# Reshaping a nanobody against a Strongyloidea nuclear receptor protein

The target is a nuclear receptor domain-containing protein from Strongyloidea, or possibly one domain of it: MNRSSPATMNIITAAELKNEDHRCLVCGAQATGFHFDAQSCSACAAFFRRTVSLKKKFICIANRSDCQVHYTMHQICRACRFEKCLKAGMNRDGMCS

The starting binder is a nanobody, numbered sequentially along its chain: QVQLVESGGGVVQTGDSLMLSCTVSGHTFSTSRLGWFRQTPRKQREFVAAIQPGGGIAIYGNSVKGRFTVSRDNAKNMVYLRMNSLKPEDTAVYFCAVARRKTLGFRSESKYAYWGQGTQVTVSS

Modelled complex:
């Protein structure tokens, strides 16, 4: 039963308002919670975990460390994504050994 | 316990700049998300800006984006709001606030646990 009233169709729902305020601070996708102490999506959380656990180092190809990081992009600079994870507040203290 | 004290408010003219400061006492300042709100009589508090613990990511309300800058100094436990190109519509009491731990979102006053007493900003024509 998917009947909606006119009032429902004209009102921004609480879920829609949450979605606008609940974006991943790294890439702008919907946040799934706090990961490593930052509001983020699961993909950015996994990326941060792998980068830290495997001690990966990335170099920004543009050499400016200011690439835009957004979930809709076909390719995301890994160096800038990691820097943005740190700027969003992700930290290693939340990782279990 | 967390205490917040705003300062730097005053009377200025349209087009002026002003910087507000907020001193935040608490052992967890460096890990806290912080926000600025403002309120005029008969209105709910309006979101102005928020800043993440590392200081590298800021979020702004639509009415102030491009004119206001939020920043923080973790060594001094201070958060700042630099307000440029002030308009009469910016006249309000400005509050700083500390967000609730692990609560998603920044733009609603319900996301914040601790509040300062506010500082008045008045922008004359």
């Amino acid at each position: 039963m998917n009947r909606s009233s006119p009032a429902t169709m004209n009102i921004i729902t609480a879920a829609e308002l949450k979605n606008e305020d609940h974006r991943c601070l790294v890439c702008g996708a919907q946040a799934t919670g706090f990961h490593f102490d930052a509001q983020s999506c699961s993909a950015c959380a996994a990326f941060f975990r792998r980068t830290v656990s495997l001690k990966k180092k990335f170099i920004c190809i543009a050499n400016r460390s200011d690439c835009q990081v957004h979930y809709t992009m076909h390719q995301i600079c890994r160096a800038c994504r990691f820097e943005k994870c740190l700027k969003a507040g992700m930290n290693r203290d939340g990782m279990c050994s | 316990q967390v205490q917040l004290v705003e300062s730097g408010g005053g009377v200025v003219q349209t087009g002026d700049s002003l910087m507000l400061s907020c001193t935040v006492s608490g052992h967890t300042f460096s890990t806290s998300r912080l926000g600025w709100f403002r309120q005029t009589p008969r209105k709910q508090r309006e979101f102005v800006a928020a800043i993440q613990p590392g200081g590298g990511i800021a979020i702004y309300g639509n009415s102030v984006k491009g004119r206001f800058t939020v920043s923080r100094d973790n060594a001094k436990n201070m958060v700042y709001l630099r307000m440029n190109s002030l308009k009469p519509e910016d006249t309000a009491v400005y509050f700083c606030a500390v967000a609730r731990r692990k609560t998603l979102g920044f733009r609603s006053e319900s996301k914040y646990a601790y509040w300062g007493q506010g500082t008045q900003v008045t922008v004359s024509s």

Every structure and change in binding described here comes from computation, with nothing measured.

## Round 1

The binder changes P to D at position 53 in CDR2 and R to K at 107 in CDR3. P53 has no lasting contact, while R107 holds the target's D21 with a backbone hydrogen bond and a salt bridge. True or false: the variant is predicted to outperform the reference, meaning the best design so far?

False, it would underperform. D53 only grazes the target, and K107 keeps the backbone bond but loses the salt bridge. Arginine's broad charged tip may suit the acidic D21 better, though D53 could share the blame.

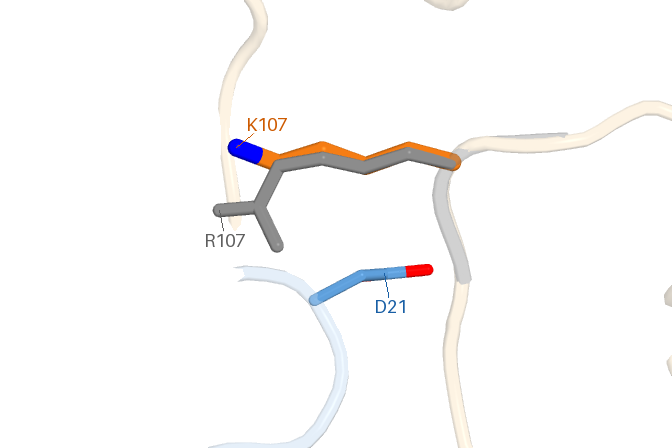
R to K at position 107 near the target's D21, with the old binder laid onto the new pose, the old side chain gray, the new one orange and target residues blue. These views use one predicted model apiece and draw its polar contacts as dashes; the text follows the consensus of the predictions, so the two can differ.

## Round 2

The substitutions are I to G at position 57, L to F at 104, F to L at 106 and K to N at 111. I57 rests against the target's L25, K84, K87 and A88, and L104 against its H22, G33, F34 and Q39. F106 meets the target's D21, L25 and Q39, while K111 is peripheral. What's the predicted verdict?

Unfavourable, with far weaker binding. No reliable placement emerges, so any explanation is tentative, but glycine at 57 removes a well-used hydrophobic side chain.

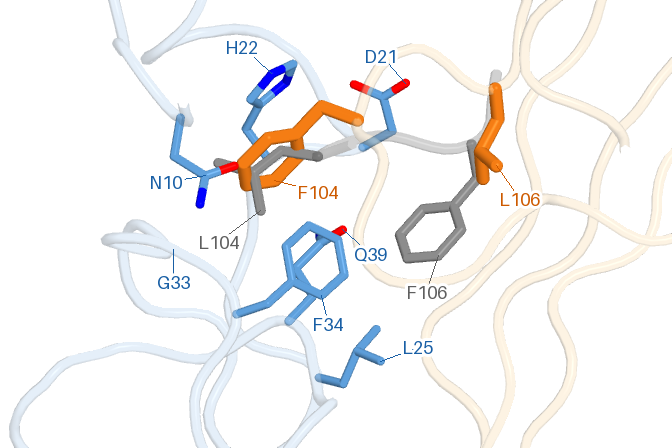
L to F at position 104 and F to L at 106, with the target's D21, H22, L25, F34 and Q39.

## Round 3

CDR2 takes Q to M at position 52, G to S at 54 and I to L at 57, and CDR3 takes F to I at 106. Q52, I57 and F106 all touch the target's L25, whereas G54 has no stable partner. Does the variant show enhanced predicted affinity?

Yes, enhanced, and it becomes the reference with all four substitutions. M52 reaches the target's L25 and A88, as does L57, which adds a backbone-to-backbone hydrogen bond with the target's K87. S54 makes only glancing contact, and I106 retains just the backbone bond to the target's D21. Flexible hydrophobic side chains plausibly suit the nonpolar L25 and A88, but no substitution earns the credit alone.

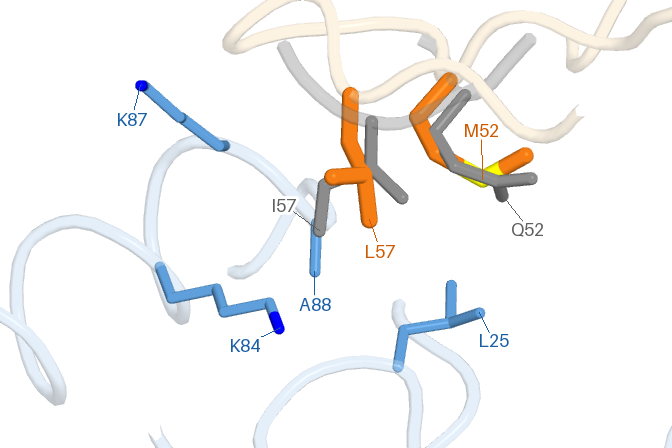
I to L at position 57 and Q to M at 52, with the target's L25, K84, K87 and A88.

## Round 4

Next come M to F at position 52, S to T at 54, T to F at 103 and R to N at 107. M52 lies against the target's L25 and A88, S54 and T103 only skim the surface, and R107 bonds to the target's D21. Is the complex predicted to strengthen or weaken?

It weakens greatly, and the binder's placement is uncertain. Two rigid rings may be hard to accommodate, and asparagine offers no positive charge to the target's D21.

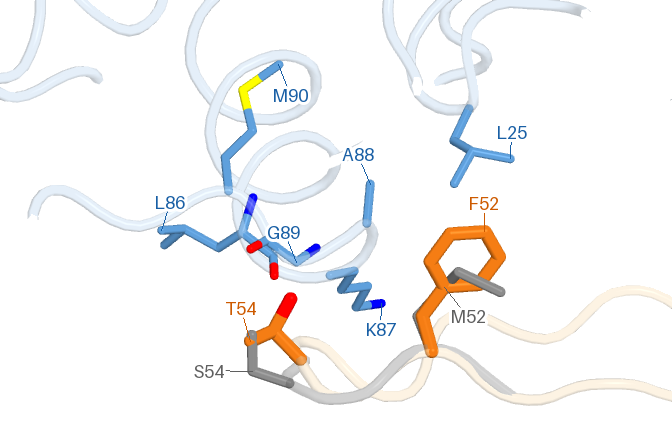
M to F at position 52 and S to T at 54, laid onto the earlier pose near the target's L25, K87 and A88.

## Round 5

M to F at position 52 now accompanies K to R at 102, L to I at 104 and I to Y at 106. M52 touches the target's L25 and A88, K102 its F34 and D37, L104 the patch around its G33, and I106 its D21. True or false: this variant is expected to bind better?

False, it would fall far behind. R102 and I104 preserve their contacts and Y106 leans on the target's D21. However, F52 misses the target's A88, and the binder's R33 leaves the target's F34. These modest losses do not fully explain the drop.

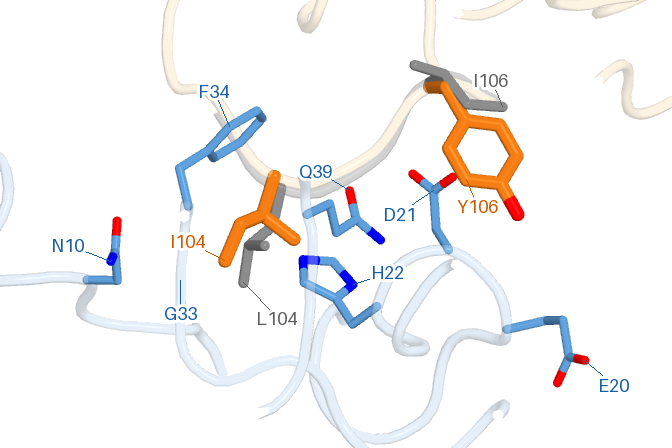
L to I at position 104 and I to Y at 106 near the target's D21, H22, F34 and Q39, with the old binder laid onto the new pose.

## Round 6

The binder changes S to G at position 54 and K to N at 111. S54 brushes the target's L86 through G89, and K111 its D21 and H22. What's the computed verdict?

Favourable: binding improves, and both substitutions carry into the new reference. G54 has no lasting contact and N111 remains marginal, but the binder's G55 and G56 gain backbone-to-backbone hydrogen bonds with the target's L86 and K87, respectively. Restoring glycine may let CDR2 bend snugly against this helix end, although N111 could also contribute.

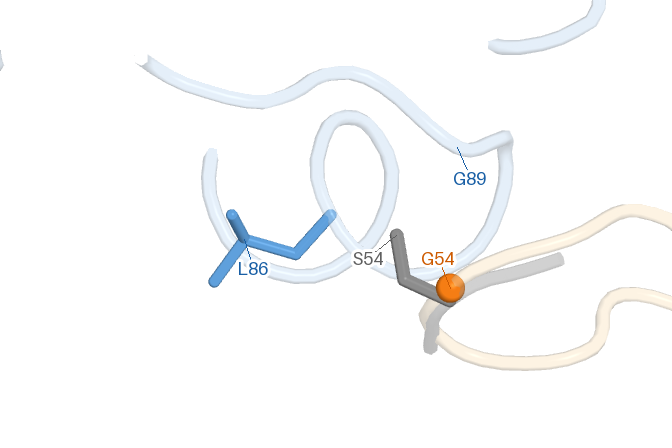
S to G at position 54, with the target's L86 and G89.

## Round 7

The substitutions are P to D at position 53, G to S at 56, T to P at 103 and L to Y at 104. P53 and T103 are at the fringe, G56 bonds to the target's K87, and L104 covers its H22, G33, F34 and Q39. Is predicted affinity enhanced?

No, sharply diminished, with no dependable binding arrangement. Serine may disturb the glycine-rich turn, while proline and tyrosine could distort or crowd CDR3.

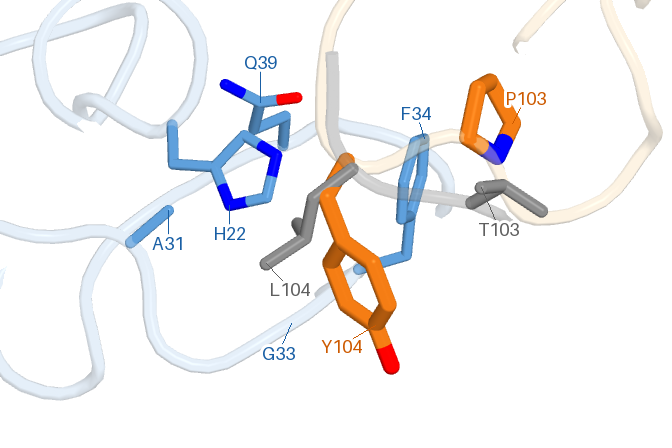
L to Y at position 104 and T to P at 103, laid onto the earlier pose near the target's H22, F34 and Q39.

## Round 8

This round brings G to A at position 56, L to N at 57, G to A at 105 and R to V at 107. G56 and L57 bond to the target's K87, G105 to its Q39, and R107 to its D21. Does the modelled complex strengthen or weaken?

It weakens greatly, and no clear docking position remains. All four sites use backbone hydrogen bonds, which depend on loop shape, so even small side chains replacing glycine might be costly.

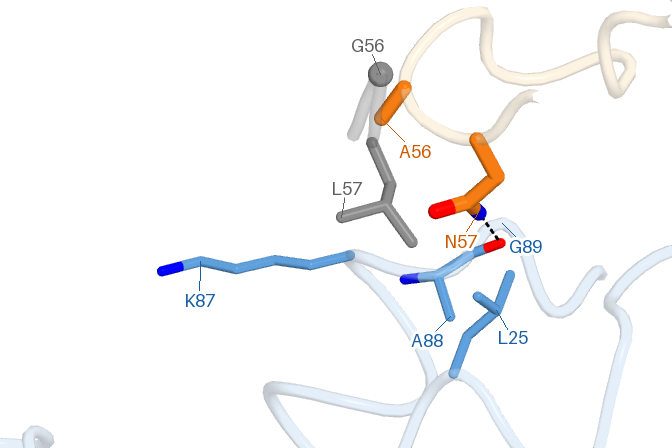
L to N at position 57 and G to A at 56, with the target's L25, K87, A88 and G89.

## Round 9

The binder takes R to A at position 33 in CDR1, G to Q at 56, L to W at 57 and T to L at 103. R33 rests on the target's F34, which T103 grazes, and G56 and L57 hold its K87. True or false: the variant is predicted to beat the reference?

False, it would do far worse, and its placement is unresolved. Alanine probably cannot reach the target's F34, and the added bulk may push CDR2 away.

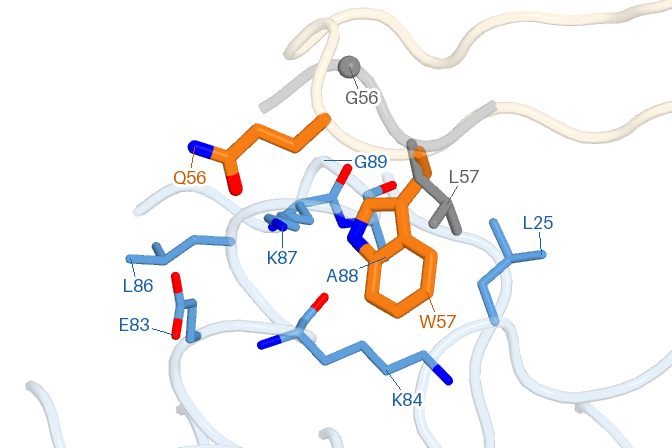
L to W at position 57 and G to Q at 56, laid onto the earlier pose near the target's L25, L86, K87 and A88.

## Round 10

Here the substitutions are R to Q at position 33 and L to F at 104. Both old residues touch the target's F34, and L104 also meets its H22, G33 and Q39. What's the expected verdict?

Unfavourable, with much weaker binding. F104 keeps those partners and adds the target's A31, while the binder's I106 reaches the target's L25. Yet Q33 loses touch with the target, and the binder's G105 loses its bond to the target's Q39. The ring may displace CDR3, or arginine may be missed beside the aromatic F34. Extra contact need not mean a better fit.

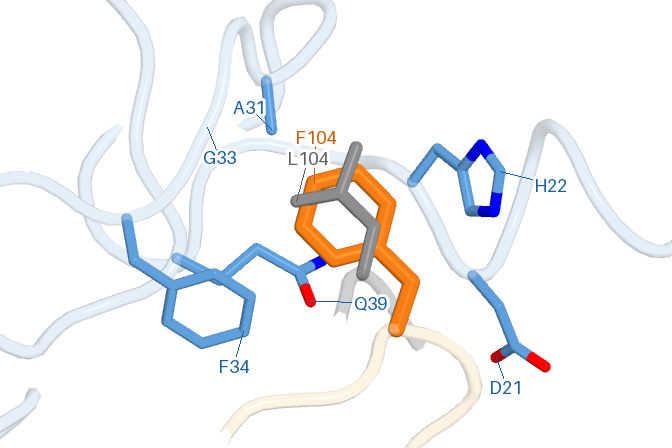
L to F at position 104, with the target's H22, A31, G33, F34 and Q39.

## Round 11

L to F at position 104 is combined with G to S at 56, L to Y at 57 and S to G at 108. L104 sits by the target's F34, G56 and L57 bond to its K87, and S108 skims its D21. Does this variant show enhanced computed affinity?

No, greatly diminished, with no trustworthy placement. Rings replacing both leucines could crowd both loops, though the other substitutions may matter too.

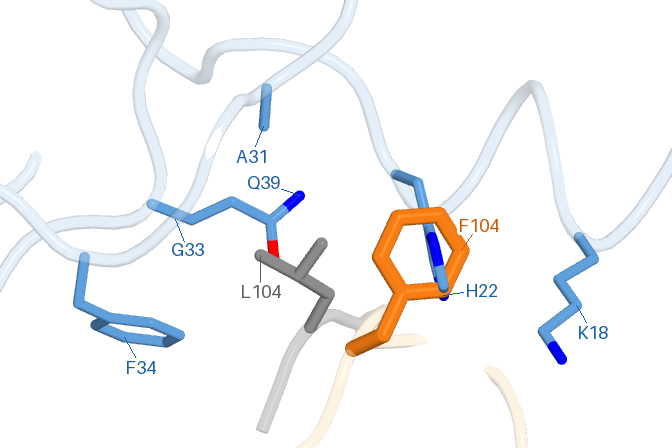
L to F at position 104, laid onto the earlier pose near the target's H22, G33, F34 and Q39.

## Round 12

CDR3 changes G to I at position 105 and R to Y at 107. G105 bonds through its backbone to the target's Q39, and R107 forms a salt bridge with its D21. Is the complex expected to strengthen or weaken?

It weakens severely, leaving the arrangement in doubt. Branched isoleucine disfavours backbone shapes that glycine allows, and neutral tyrosine cannot form a salt bridge. Either could be responsible.

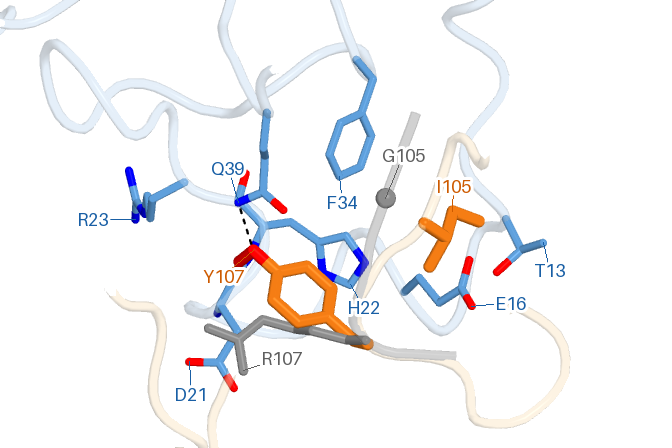
R to Y at position 107 and G to I at 105, with the target's D21, H22, F34 and Q39.

## Round 13

Now CDR3 changes G to F at position 105 and S to M at 108. G105 holds the target's Q39, while S108 hardly reaches its D21. True or false: predicted binding surpasses the reference?

False, it falls far short, again without a credible placement. R107 is retained this time, which points toward a need for glycine at 105, although M108 is not cleared.

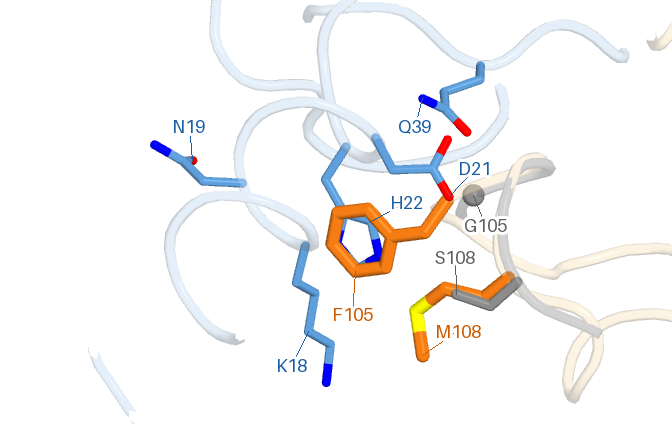
G to F at position 105 and S to M at 108, laid onto the earlier pose near the target's D21, H22 and Q39.

## Round 14

The substitutions are G to L at position 55, G to D at 56, L to I at 104 and I to L at 106. The glycines bond to the target's L86 and K87, L104 lies by its F34, and I106 bonds to its D21. What's the modelled verdict?

Unfavourable, with far weaker binding and no settled complex. The CDR3 swaps are chemically mild, so losing both CDR2 glycines seems the likelier cause.

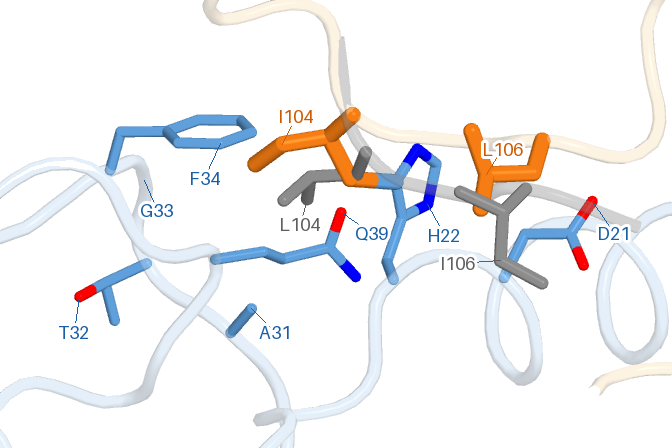
L to I at position 104 and I to L at 106, with the target's D21, H22, F34 and Q39.

## Round 15

The binder takes M to F at position 52, L to A at 57, K to R at 102 and R to L at 107. M52 and L57 share the target's A88, K102 rests against its F34, and R107 pairs with its D21. Is affinity predicted to be enhanced?

No, much diminished. The binder shifts, A57 disengages, and F52 touches only the target's L25. R102 forms a salt bridge with the target's D37, and L107 meets its L17 and D21, but the backbone bonds from binder positions 55, 56, 57, 105 and 107 disappear. The new contacts apparently cannot replace that network.

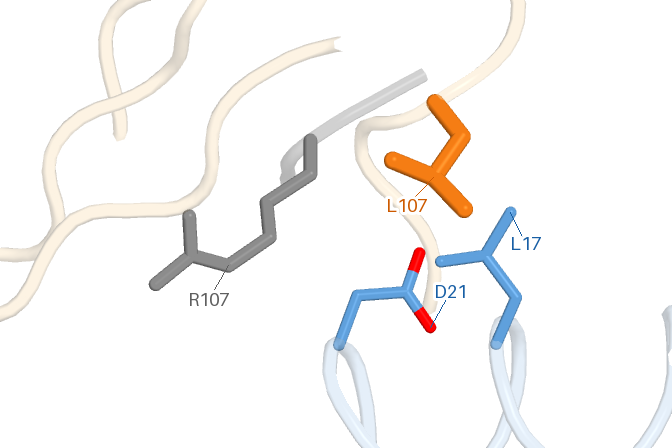
R to L at position 107, with the target's L17 and D21.

## Round 16

This round pairs G to W at position 56 with I to Y at 106. The old residues make backbone bonds to the target's K87 and D21, respectively. Does the predicted complex strengthen or weaken?

It weakens greatly. Y106 keeps its bond and reaches the target's L25. W56 lies against the target's L86 and K87, but binder positions 55 through 57 all lose their backbone bonds. The large ring probably props the loop away from the helix.

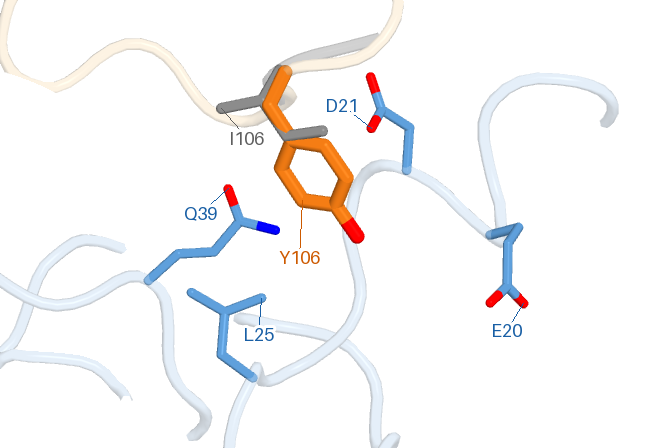
I to Y at position 106, with the target's E20, D21, L25 and Q39.

## Round 17

The binder changes L to I at position 57 and R to L at 107. L57 touches the target's K87 and A88 and bonds to the K87 backbone, while R107 pairs with its D21. True or false: the variant is expected to outperform the reference?

False, it would underperform. I57 keeps the packing, but the CDR2 backbone bonds vanish and the binder's M52 leaves the target's A88. L107 keeps its backbone bond without the salt bridge. Isoleucine, branching nearer the backbone, may seat the loop less well, though the lost charge could also explain the decline.

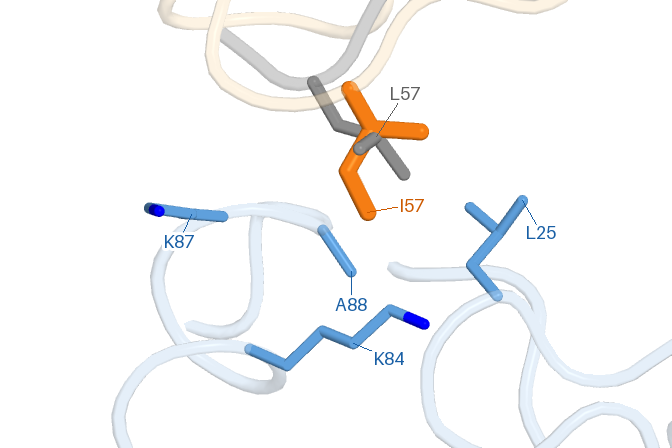
L to I at position 57, with the target's L25, K84, K87 and A88.

## What the predictions favor

The best design comes from round 6: QVQLVESGGGVVQTGDSLMLSCTVSGHTFSTSRLGWFRQTPRKQREFVAAIMPGGGLAIYGNSVKGRFTVSRDNAKNMVYLRMNSLKPEDTAVYFCAVARRKTLGIRSESNYAYWGQGTQVTVSS

It differs from the start by Q to M at position 52, I to L at 57, F to I at 106 and K to N at 111. Its predicted binding is better, and its interface is modelled with confidence.

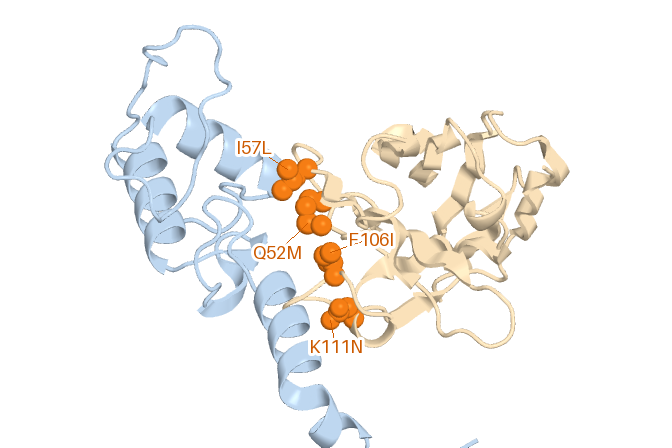
The whole final complex, with the target pale blue, the binder pale orange and the side chains that differ from the start as orange spheres.

In CDR2, the predictions favor glycines at 55 and 56 and leucine at 57, whose backbones bond to the target's L86 and K87. The binder's flexible, hydrophobic M52 covers the target's L25 and A88.

In CDR3, they favor leucine at 104 against the target's H22, G33, F34 and Q39, and glycine at 105 to bond with its Q39. The backbones of the binder's I106 and R107 hold the target's D21, with arginine adding a salt bridge. The long side chains of the binder's R33 and K102 rest against the target's F34.

The predictions argue against replacing the bonding glycines, putting aromatic rings at 52, 57 or 104, or giving up arginine at 107. Because substitutions always came in groups, each preference is an inference, but together they suggest that loop shape and backbone bonds matter more here than added bulk.